Substitutions in a minibinder against a Myroides DUF4325 domain-containing protein

The target was a DUF4325 domain-containing protein from Myroides.

Target sequence: MKKIEIQVGDVLVELKFGYGVLRRLSEKWKINSINGVFERFGSFQNKDELGFDQLSTFGDLVQASASNAGFDLDSDDAVDALMVNPEKMQEIVLEFMKSLPKSNEDQKKKQLK

Starting binder sequence: SNPVAKRDIRRLQKIAKEDGSPRAVGIVLLATIAIQVVAVTGPRKKANRQWLKFYRELADFLRNN

Predicted starting complex, target first:
């Protein structure tokens, strides 16, 4: 388990991944499905350029993971911190990915007999 | 700087297209944002091995999930 912290002003804000991140995003975005939360992360049809929707989505992810660790972090403040330390963004994506529940759709279909 | 970022983004998009799931699309978007921020904010050196490892881990995760 890798510990991720980001510096926000004088505070080291801890990030915790897992189900609690998805639940917090579902509540913030008013999306009542895990797949819907992933679809909200966006589409490959979007522009070649970095957009505010993409940054806000990443900020919301970091905000949810901070709240999941017990830290109160504004989404825009999260974006600010990561823009000055972009290597941390790569770590965040990897740890978020590793925290996701495994898809059992194929195994569920085999069990339906 | 930007040509490397565009190549990396295209590689990620291919992984998500082959998988097709909303989970794969969402994870690739997050990774794309990270790559674009690095390209804009200007760290001089790309951690090419770090990004290749990241792509492998992403592909393996999606294949096994």
């Amino acid at each position: 388990m890798k510990k991720i912290e980001i510096q926000v002003g004088d505070v080291l804000v801890e990030l915790k991944f897992g189900y609690g991140v998805l639940r917090r995003l579902s509540e913030k975005w008013k999306i009542n499905s895990i797949n819907g939360v992933f679809e909200r992360f966006g589409s490959f049809q979007n522009k070649d350029e970095l957009g505010f929707d993409q940054l806000s989505t990443f900020g919301d992810l970091v905000q949810a993971s901070a709240s999941n660790a017990g830290f109160d972090l504004d989404s825009d403040d999260a974006v600010d911190a990561l823009m000055v330390n972009p290597e941390k963004m790569q770590e965040i994506v990897l740890e978020f990915m590793k925290s996701l529940p495994k898809s059992n759709e194929d195994q569920k279909k085999k069990q339906l007999k | 700087s930007n040509p490397v970022a565009k190549r990396d983004i295209r590689r990620l998009q291919k992984i998500a297209k082959e998988d097709g799931s909303p989970r794969a699309v969402g994870i690739v978007l997050l990774a794309t944002i990270a790559i674009q921020v690095v390209a804009v904010t200007g760290p001089r050196k790309k951690a090419n091995r770090q990004w290749l490892k990241f792509y492998r881990e992403l592909a393996d995760f999606l294949r096994n999930n």

All structures and binding effects described here were inferred by computation, not observed in experiments.

Trial 1 put histidine in place of Arg23, in the binder's second helix, and was disfavored by the calculation. The arginine had rested against target Phe38 and Leu100. The variant could not be placed reliably on the target, so its contacts were unknown, though histidine may have lacked the reach to cover those hydrophobic residues. The starting design remained the current lead.

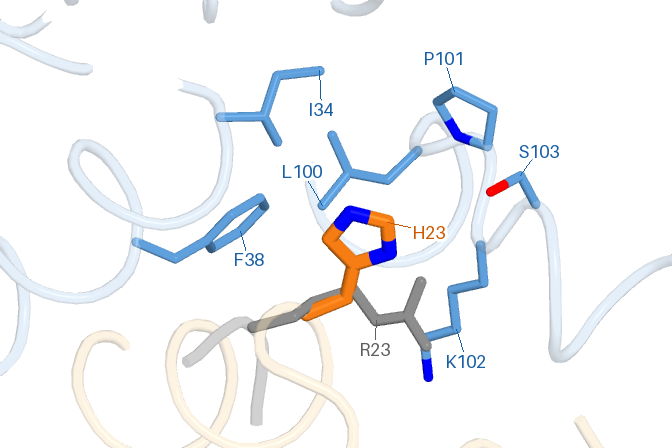
Histidine (orange) in place of binder Arg23 (gray), with target residues in blue, including Phe38, Leu100 and Pro101. Each close-up shows one of several predicted models, with close polar atoms joined by dashes; the text goes by what most predictions agree on, which may be fewer bonds.

Trial 2, with lysine in place of Ile33 in the second helix, was strongly disfavored. The isoleucine had lain against target Gln54 and Phe58, and the lysine variant gave no dependable model of the complex. One plausible cause was the cost of burying a long, charged side chain in a partly hydrophobic site.

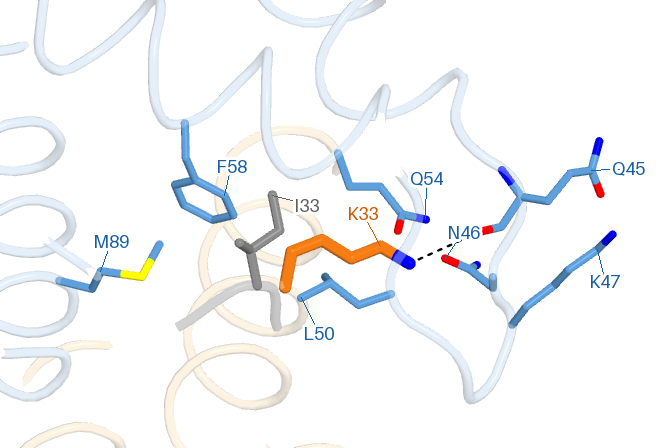
Lysine in place of binder Ile33, with target residues including Leu50, Gln54 and Phe58.

Trial 3 placed glycine in place of Leu29, also in the second helix. The calculation strongly favored it, and it became the current lead. Leucine had pressed against target Phe41 and Gly42, whereas glycine only grazed those residues, Phe44 and Gln45. Around it, binder Val25 now met target Gly42, binder Thr32 met target Gln45, and binder Ile33 met target Phe44, although binder Val37 left target Met83. Removing the side chain probably let the two helices settle closer together.

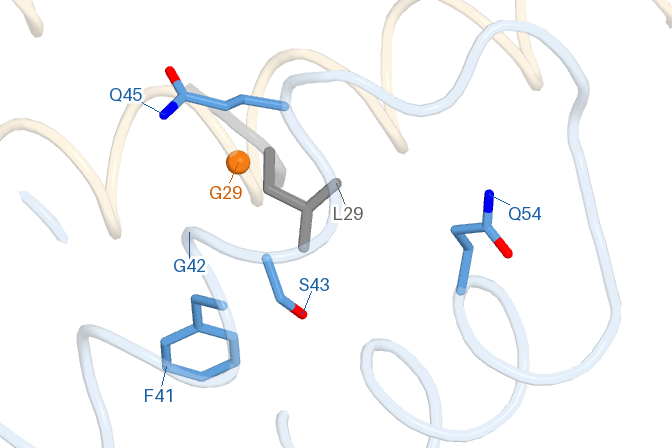
Glycine in place of binder Leu29, with target residues including Phe41, Gly42 and Gln45.

Trial 4 combined asparagine in place of Ala16, in the first helix, with alanine in place of Gln36, in the second. The pair was disfavored. Asn16 formed a hydrogen bond to target Gln45, which alanine had only brushed. Ala36 still touched target Leu50 but could not keep glutamine's hydrogen bond to the backbone of target Lys47. That loss may have outweighed the gains, which included contacts with target Asp48 and Gln90, but neither substitution was tested alone.

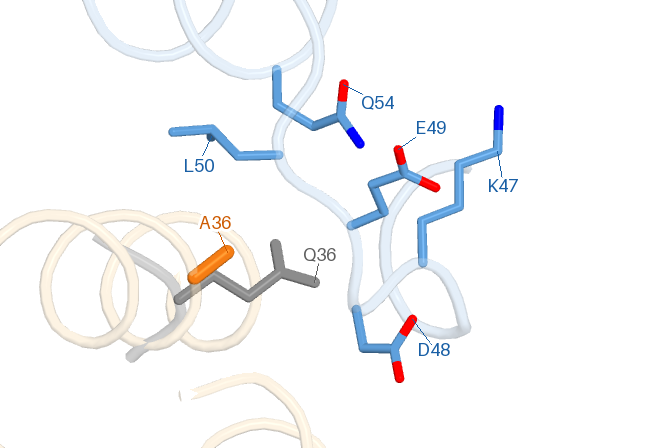
Alanine in place of binder Gln36, with target residues including Lys47, Asp48 and Leu50.

Trial 5 had glycine in place of Lys6, in the first helix, and tyrosine in place of Phe54, in the third. The calculation disfavored the combination. Position 6 had no stable contact with the target in either form, and tyrosine touched target Gln90, Val93 and Leu94 just as phenylalanine had. The contacts did not explain the result. Glycine might have loosened its helix, or the added hydroxyl might have been costly to bury.

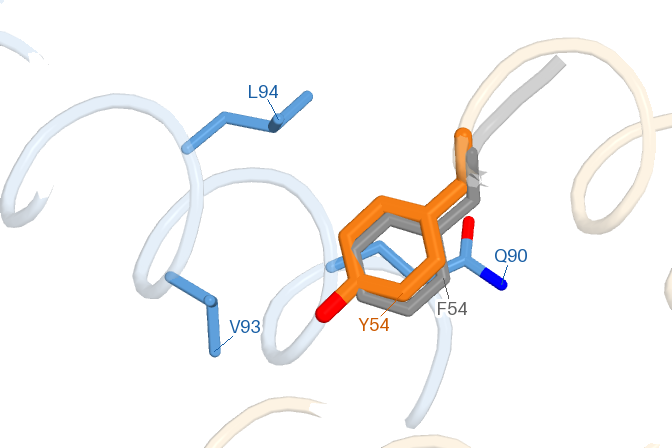
Tyrosine in place of binder Phe54, with target Gln90, Val93 and Leu94.

In trial 6, tyrosine in place of Gly29 was disfavored. The ring lay against target Phe41, Gly42 and Gln45, where glycine had made only faint contact. However, binder Val25 and Thr32 lost their contacts with that helix, and binder Gln13 lost a hydrogen bond to the backbone of target Gln45. Like leucine, tyrosine seemed to act as a spacer, making contacts of its own at the expense of its neighbors.

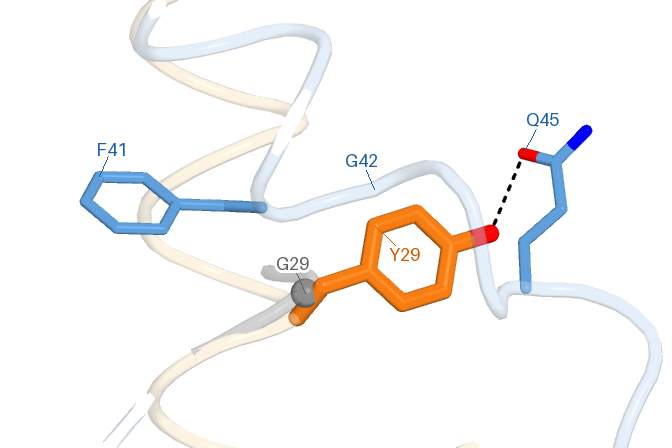
Tyrosine in place of binder Gly29, with target Phe41, Gly42 and Gln45.

Trial 7 introduced phenylalanine in place of Leu30, in the second helix, a substitution the calculation disfavored. Leucine had occupied a hydrophobic pocket lined by target Phe41, Phe58, Leu61, Val93 and Phe96. Phenylalanine kept all of these and also reached target Ile92, so no lost contact accounted for the outcome. The larger, rigid ring may have crowded a pocket that leucine already filled.

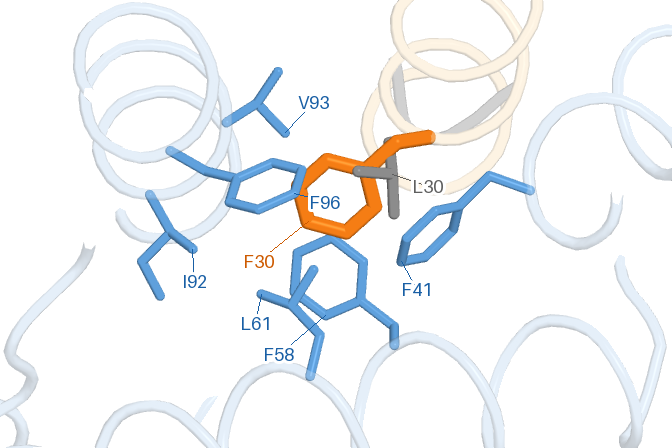
Phenylalanine in place of binder Leu30, among target Phe41, Phe58, Leu61, Ile92, Val93 and Phe96.

Trial 8 put methionine in place of Gln50, in the third helix, and was neither favored nor disfavored. Glutamine's hydrogen bond to target Glu87 gave way to methionine lying along target Glu87, Gln90 and Glu91. The broader packing apparently offset the lost polar interaction, and the current lead kept Gln50.

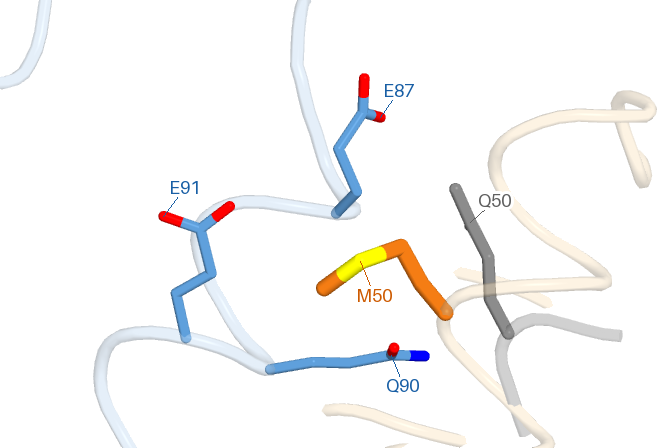
Methionine in place of binder Gln50, with target Glu87, Gln90 and Glu91.

Trial 9 paired asparagine in place of Ile27, in the second helix, with methionine in place of Glu57, in the third. This variant was strongly disfavored. Isoleucine had covered target Met97 and Leu100, while asparagine reached only Met97. Met57 stayed against target Leu94 but gave up glutamate's salt bridge to target Lys98. Other contacts also lapsed, including binder Leu30 with target Phe58 and binder Ala34 with target Met89. A polar amide on a hydrophobic patch, the missing charge pair, or both could have been responsible.

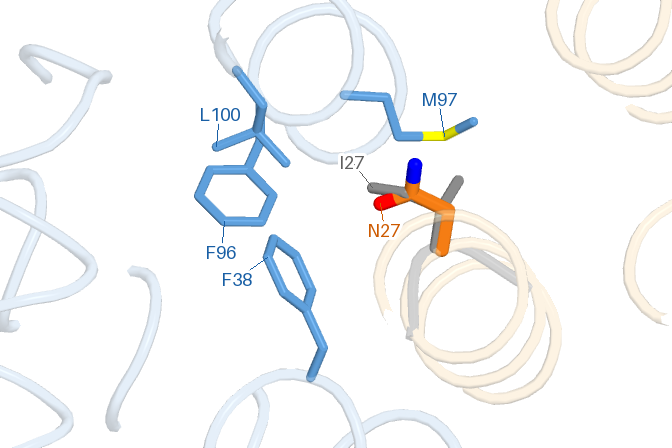
Asparagine in place of binder Ile27, with target Phe38, Phe96, Met97 and Leu100.

Trial 10 combined alanine in place of Val25, in the second helix, with valine in place of Leu58, in the third. The calculation favored the pair, and both joined Gly29 in the current lead. Val25 had rested on target Gly42, while alanine only skimmed target Phe41, Gly42 and Gln45. Val58 kept leucine's contact with target Met97 but not with Leu94. Binder Pro22 gained target Glu39, and binder Arg23 lost target Leu100. Smaller side chains may have eased the seating of the binder, though the benefit could not be assigned to either substitution.

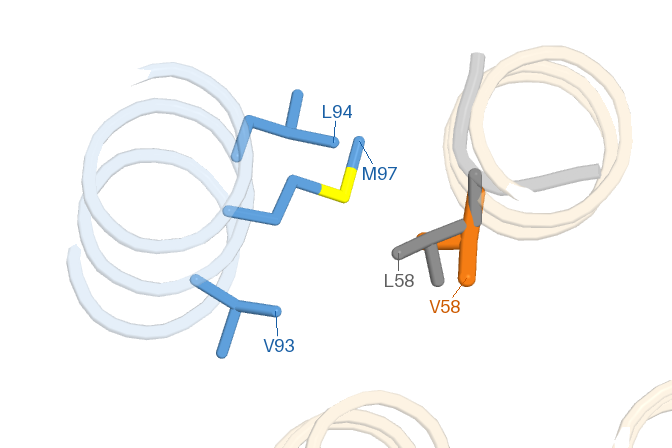
Valine in place of binder Leu58, with target Val93, Leu94 and Met97.

Proline in place of Gly29, in trial 11, was strongly disfavored. Proline made firmer contact with target Phe41 and Gly42 than glycine had. Binder Gln13 again lost its hydrogen bond, binder Pro22 left target Glu39, and binder Leu30 left target Val93. Proline adds bulk and lacks the backbone hydrogen that a helix uses for bonding, so it probably both obstructed the approach and distorted the second helix.

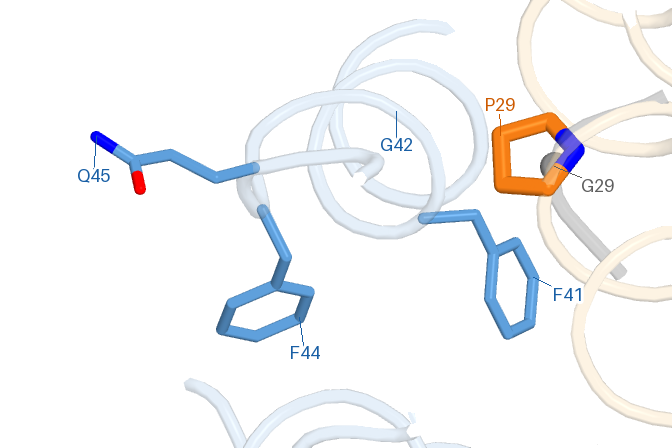
Proline in place of binder Gly29, with target Phe41, Gly42, Phe44 and Gln45.

Trial 12 put isoleucine in place of Trp51, in the third helix. It was favored by the calculation and carried into the current lead. Both side chains made only glancing contact with target Gln90, so direct contacts explained little. Elsewhere, binder Val37 regained target Met83, and binder Gln50 formed a hydrogen bond to target Glu87. Removing the bulky indole may have allowed these residues to sit more comfortably.

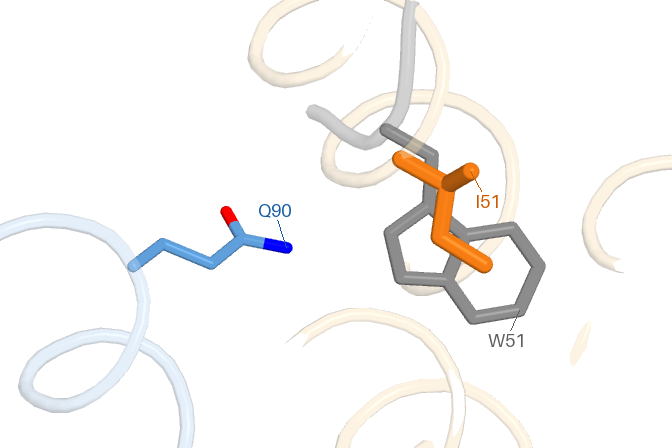
Isoleucine in place of binder Trp51, with target Gln90.

Trial 13 had glycine in place of Leu62, near the end of the third helix, and the calculation disfavored it. Neither residue engaged the target consistently, yet binder Thr32 lost its contact with target Gln45. The effect was presumably indirect, since glycine can fray a helix and weaken packing within the binder itself.

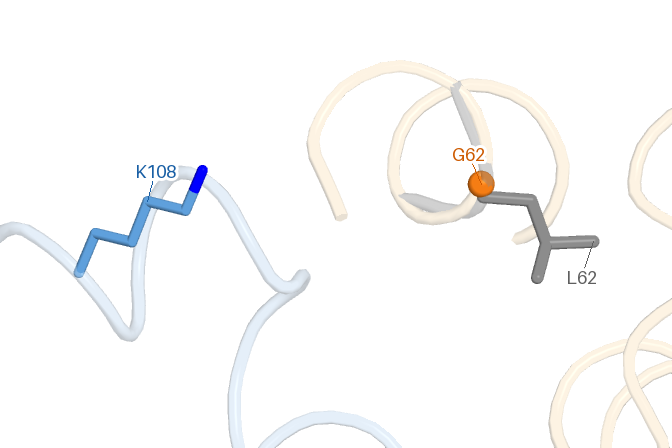
Glycine in place of binder Leu62, with target Lys108.

Trial 14 brought together arginine in place of Gln13, in the first helix, and methionine in place of Gln50. The calculation showed no clear preference, so the current lead stood. Arg13 stayed against target Gln45 but exchanged the hydrogen bond to its backbone for one to target Asn46. Met50 touched target Glu87 and Gln90 without glutamine's hydrogen bond, and binder Ala34 lost target Gln90. These appeared to be roughly even exchanges.

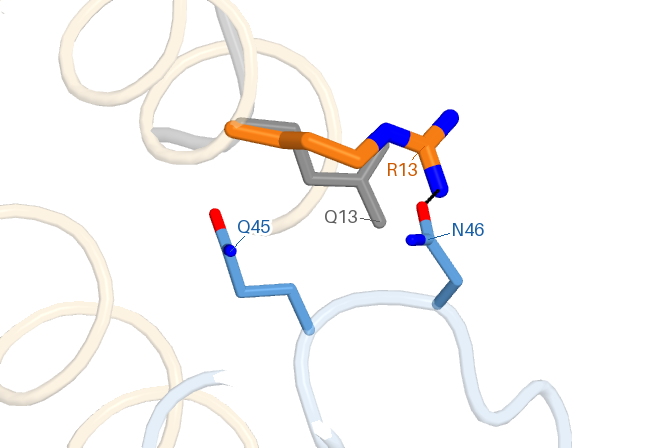
Arginine in place of binder Gln13, with target Gln45 and Asn46.

Trial 15, with histidine in place of Gln13 and serine in place of Ile33, came out about level with the current lead and was not carried forward. Like arginine, His13 moved the hydrogen bond to target Asn46. Ser33 replaced isoleucine's packing against target Phe44, Gln54 and Phe58 with a hydrogen bond to Gln54. Binder Gln36 also bonded to target Gln54, while binder Thr32 lost target Gln45. Lysine's earlier penalty at position 33 may therefore have reflected charge or length more than polarity, although His13 could have masked a cost here.

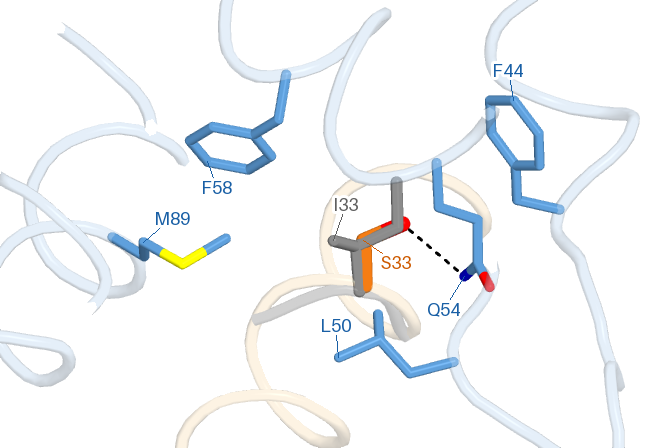
Serine in place of binder Ile33, with target residues including Phe44, Gln54 and Phe58.

Trial 16 tested methionine in place of Gln50 alone in the current lead. It was again neither favored nor disfavored, and glutamine stayed. Methionine lay against target Glu87 and Gln90, and the hydrogen bond to Glu87 disappeared. That bond thus seemed replaceable by packing.

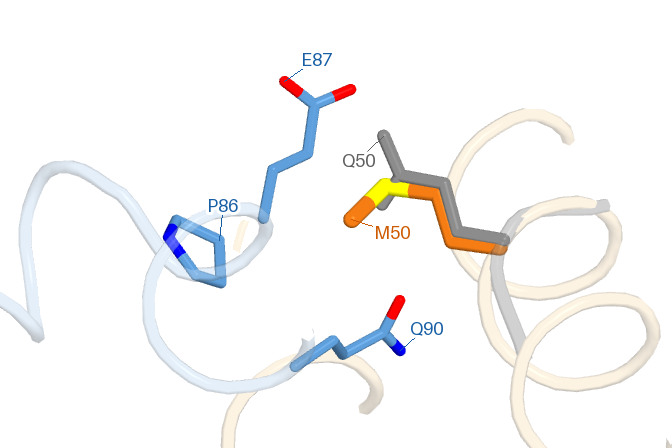
Methionine in place of binder Gln50, with target Pro86, Glu87 and Gln90.

In trial 17, asparagine in place of Glu57 made no appreciable difference to the calculation and was not kept. Both residues touched target Leu94. The salt bridge to target Lys98 was already absent from the current lead, so the charge appeared dispensable. This pointed toward Asn27 as the larger problem in trial 9, though both the background and the replacement at position 57 differed.

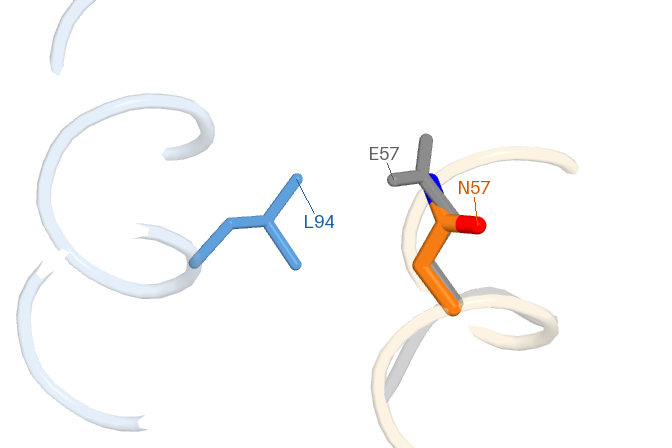
Asparagine in place of binder Glu57, with target Leu94.

Trial 18 combined arginine in place of Phe54 with alanine in place of Arg63, both in the third helix. The calculation strongly disfavored them. Arg54 formed a hydrogen bond to target Gln90 but lost phenylalanine's contacts with target Val93 and Leu94, and binder Glu57 also left Leu94. Position 63 had no lasting target contact before or after. Uncovering the hydrophobic patch was the likelier cause, although an effect of Ala63 could not be excluded.

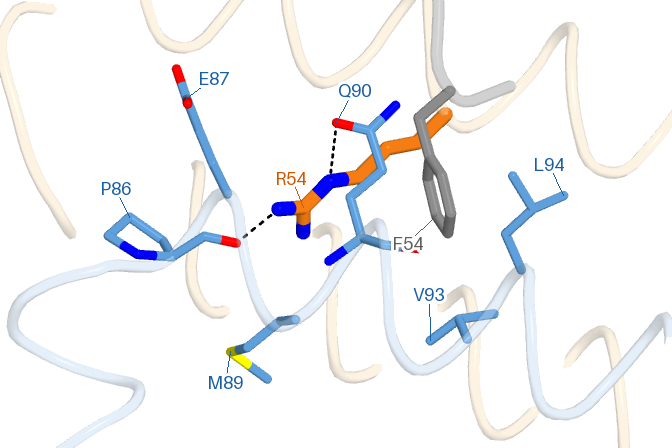
Arginine in place of binder Phe54, with target residues including Gln90, Val93 and Leu94.

The best design overall was that of trial 12, carrying alanine in place of Val25, glycine in place of Leu29, isoleucine in place of Trp51 and valine in place of Leu58. It was strongly favored over the starting design, and its interface was predicted with confidence.

Final binder sequence: SNPVAKRDIRRLQKIAKEDGSPRAAGIVGLATIAIQVVAVTGPRKKANRQILKFYREVADFLRNN

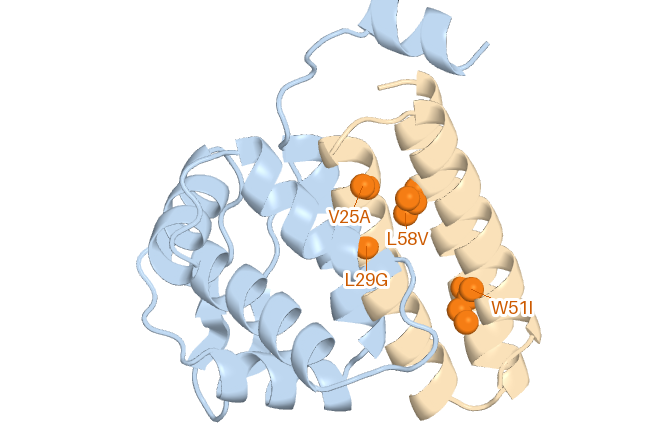
The whole final complex, with the target in pale blue, the binder in pale orange and the side chains that differ from the start as orange spheres.

Taken together, the predictions favored a binder whose second helix lay close against the target's hydrophobic surface. Leucine was preferred to phenylalanine at binder position 30, in the pocket of target Phe41, Phe58, Leu61, Val93 and Phe96. Glycine at binder position 29, facing target Gly42, was preferred to leucine, tyrosine and proline. The results also supported hydrophobic cover from binder Ile27 over target Met97 and Leu100, and from binder Phe54 over target Val93 and Leu94, though both inferences rested on paired substitutions. Binder Ala34, Val37, Val38 and Phe61 extended the modelled nonpolar surface but were never varied.

Around this core, the predictions favored arginine over histidine at binder position 23, isoleucine over tryptophan at 51, and the smaller Ala25 and Val58 as a pair. Binder Gln36, with its hydrogen bond to the target backbone, appeared worth keeping, while positions 13, 50 and 57 tolerated alternatives. Position 33 accepted isoleucine or, alongside His13, a hydrogen-bonding serine. For predicted binding, the features to avoid were bulk or proline at 29, lysine at 33, glycine at 62, and probably polar or charged side chains at 27 and 54.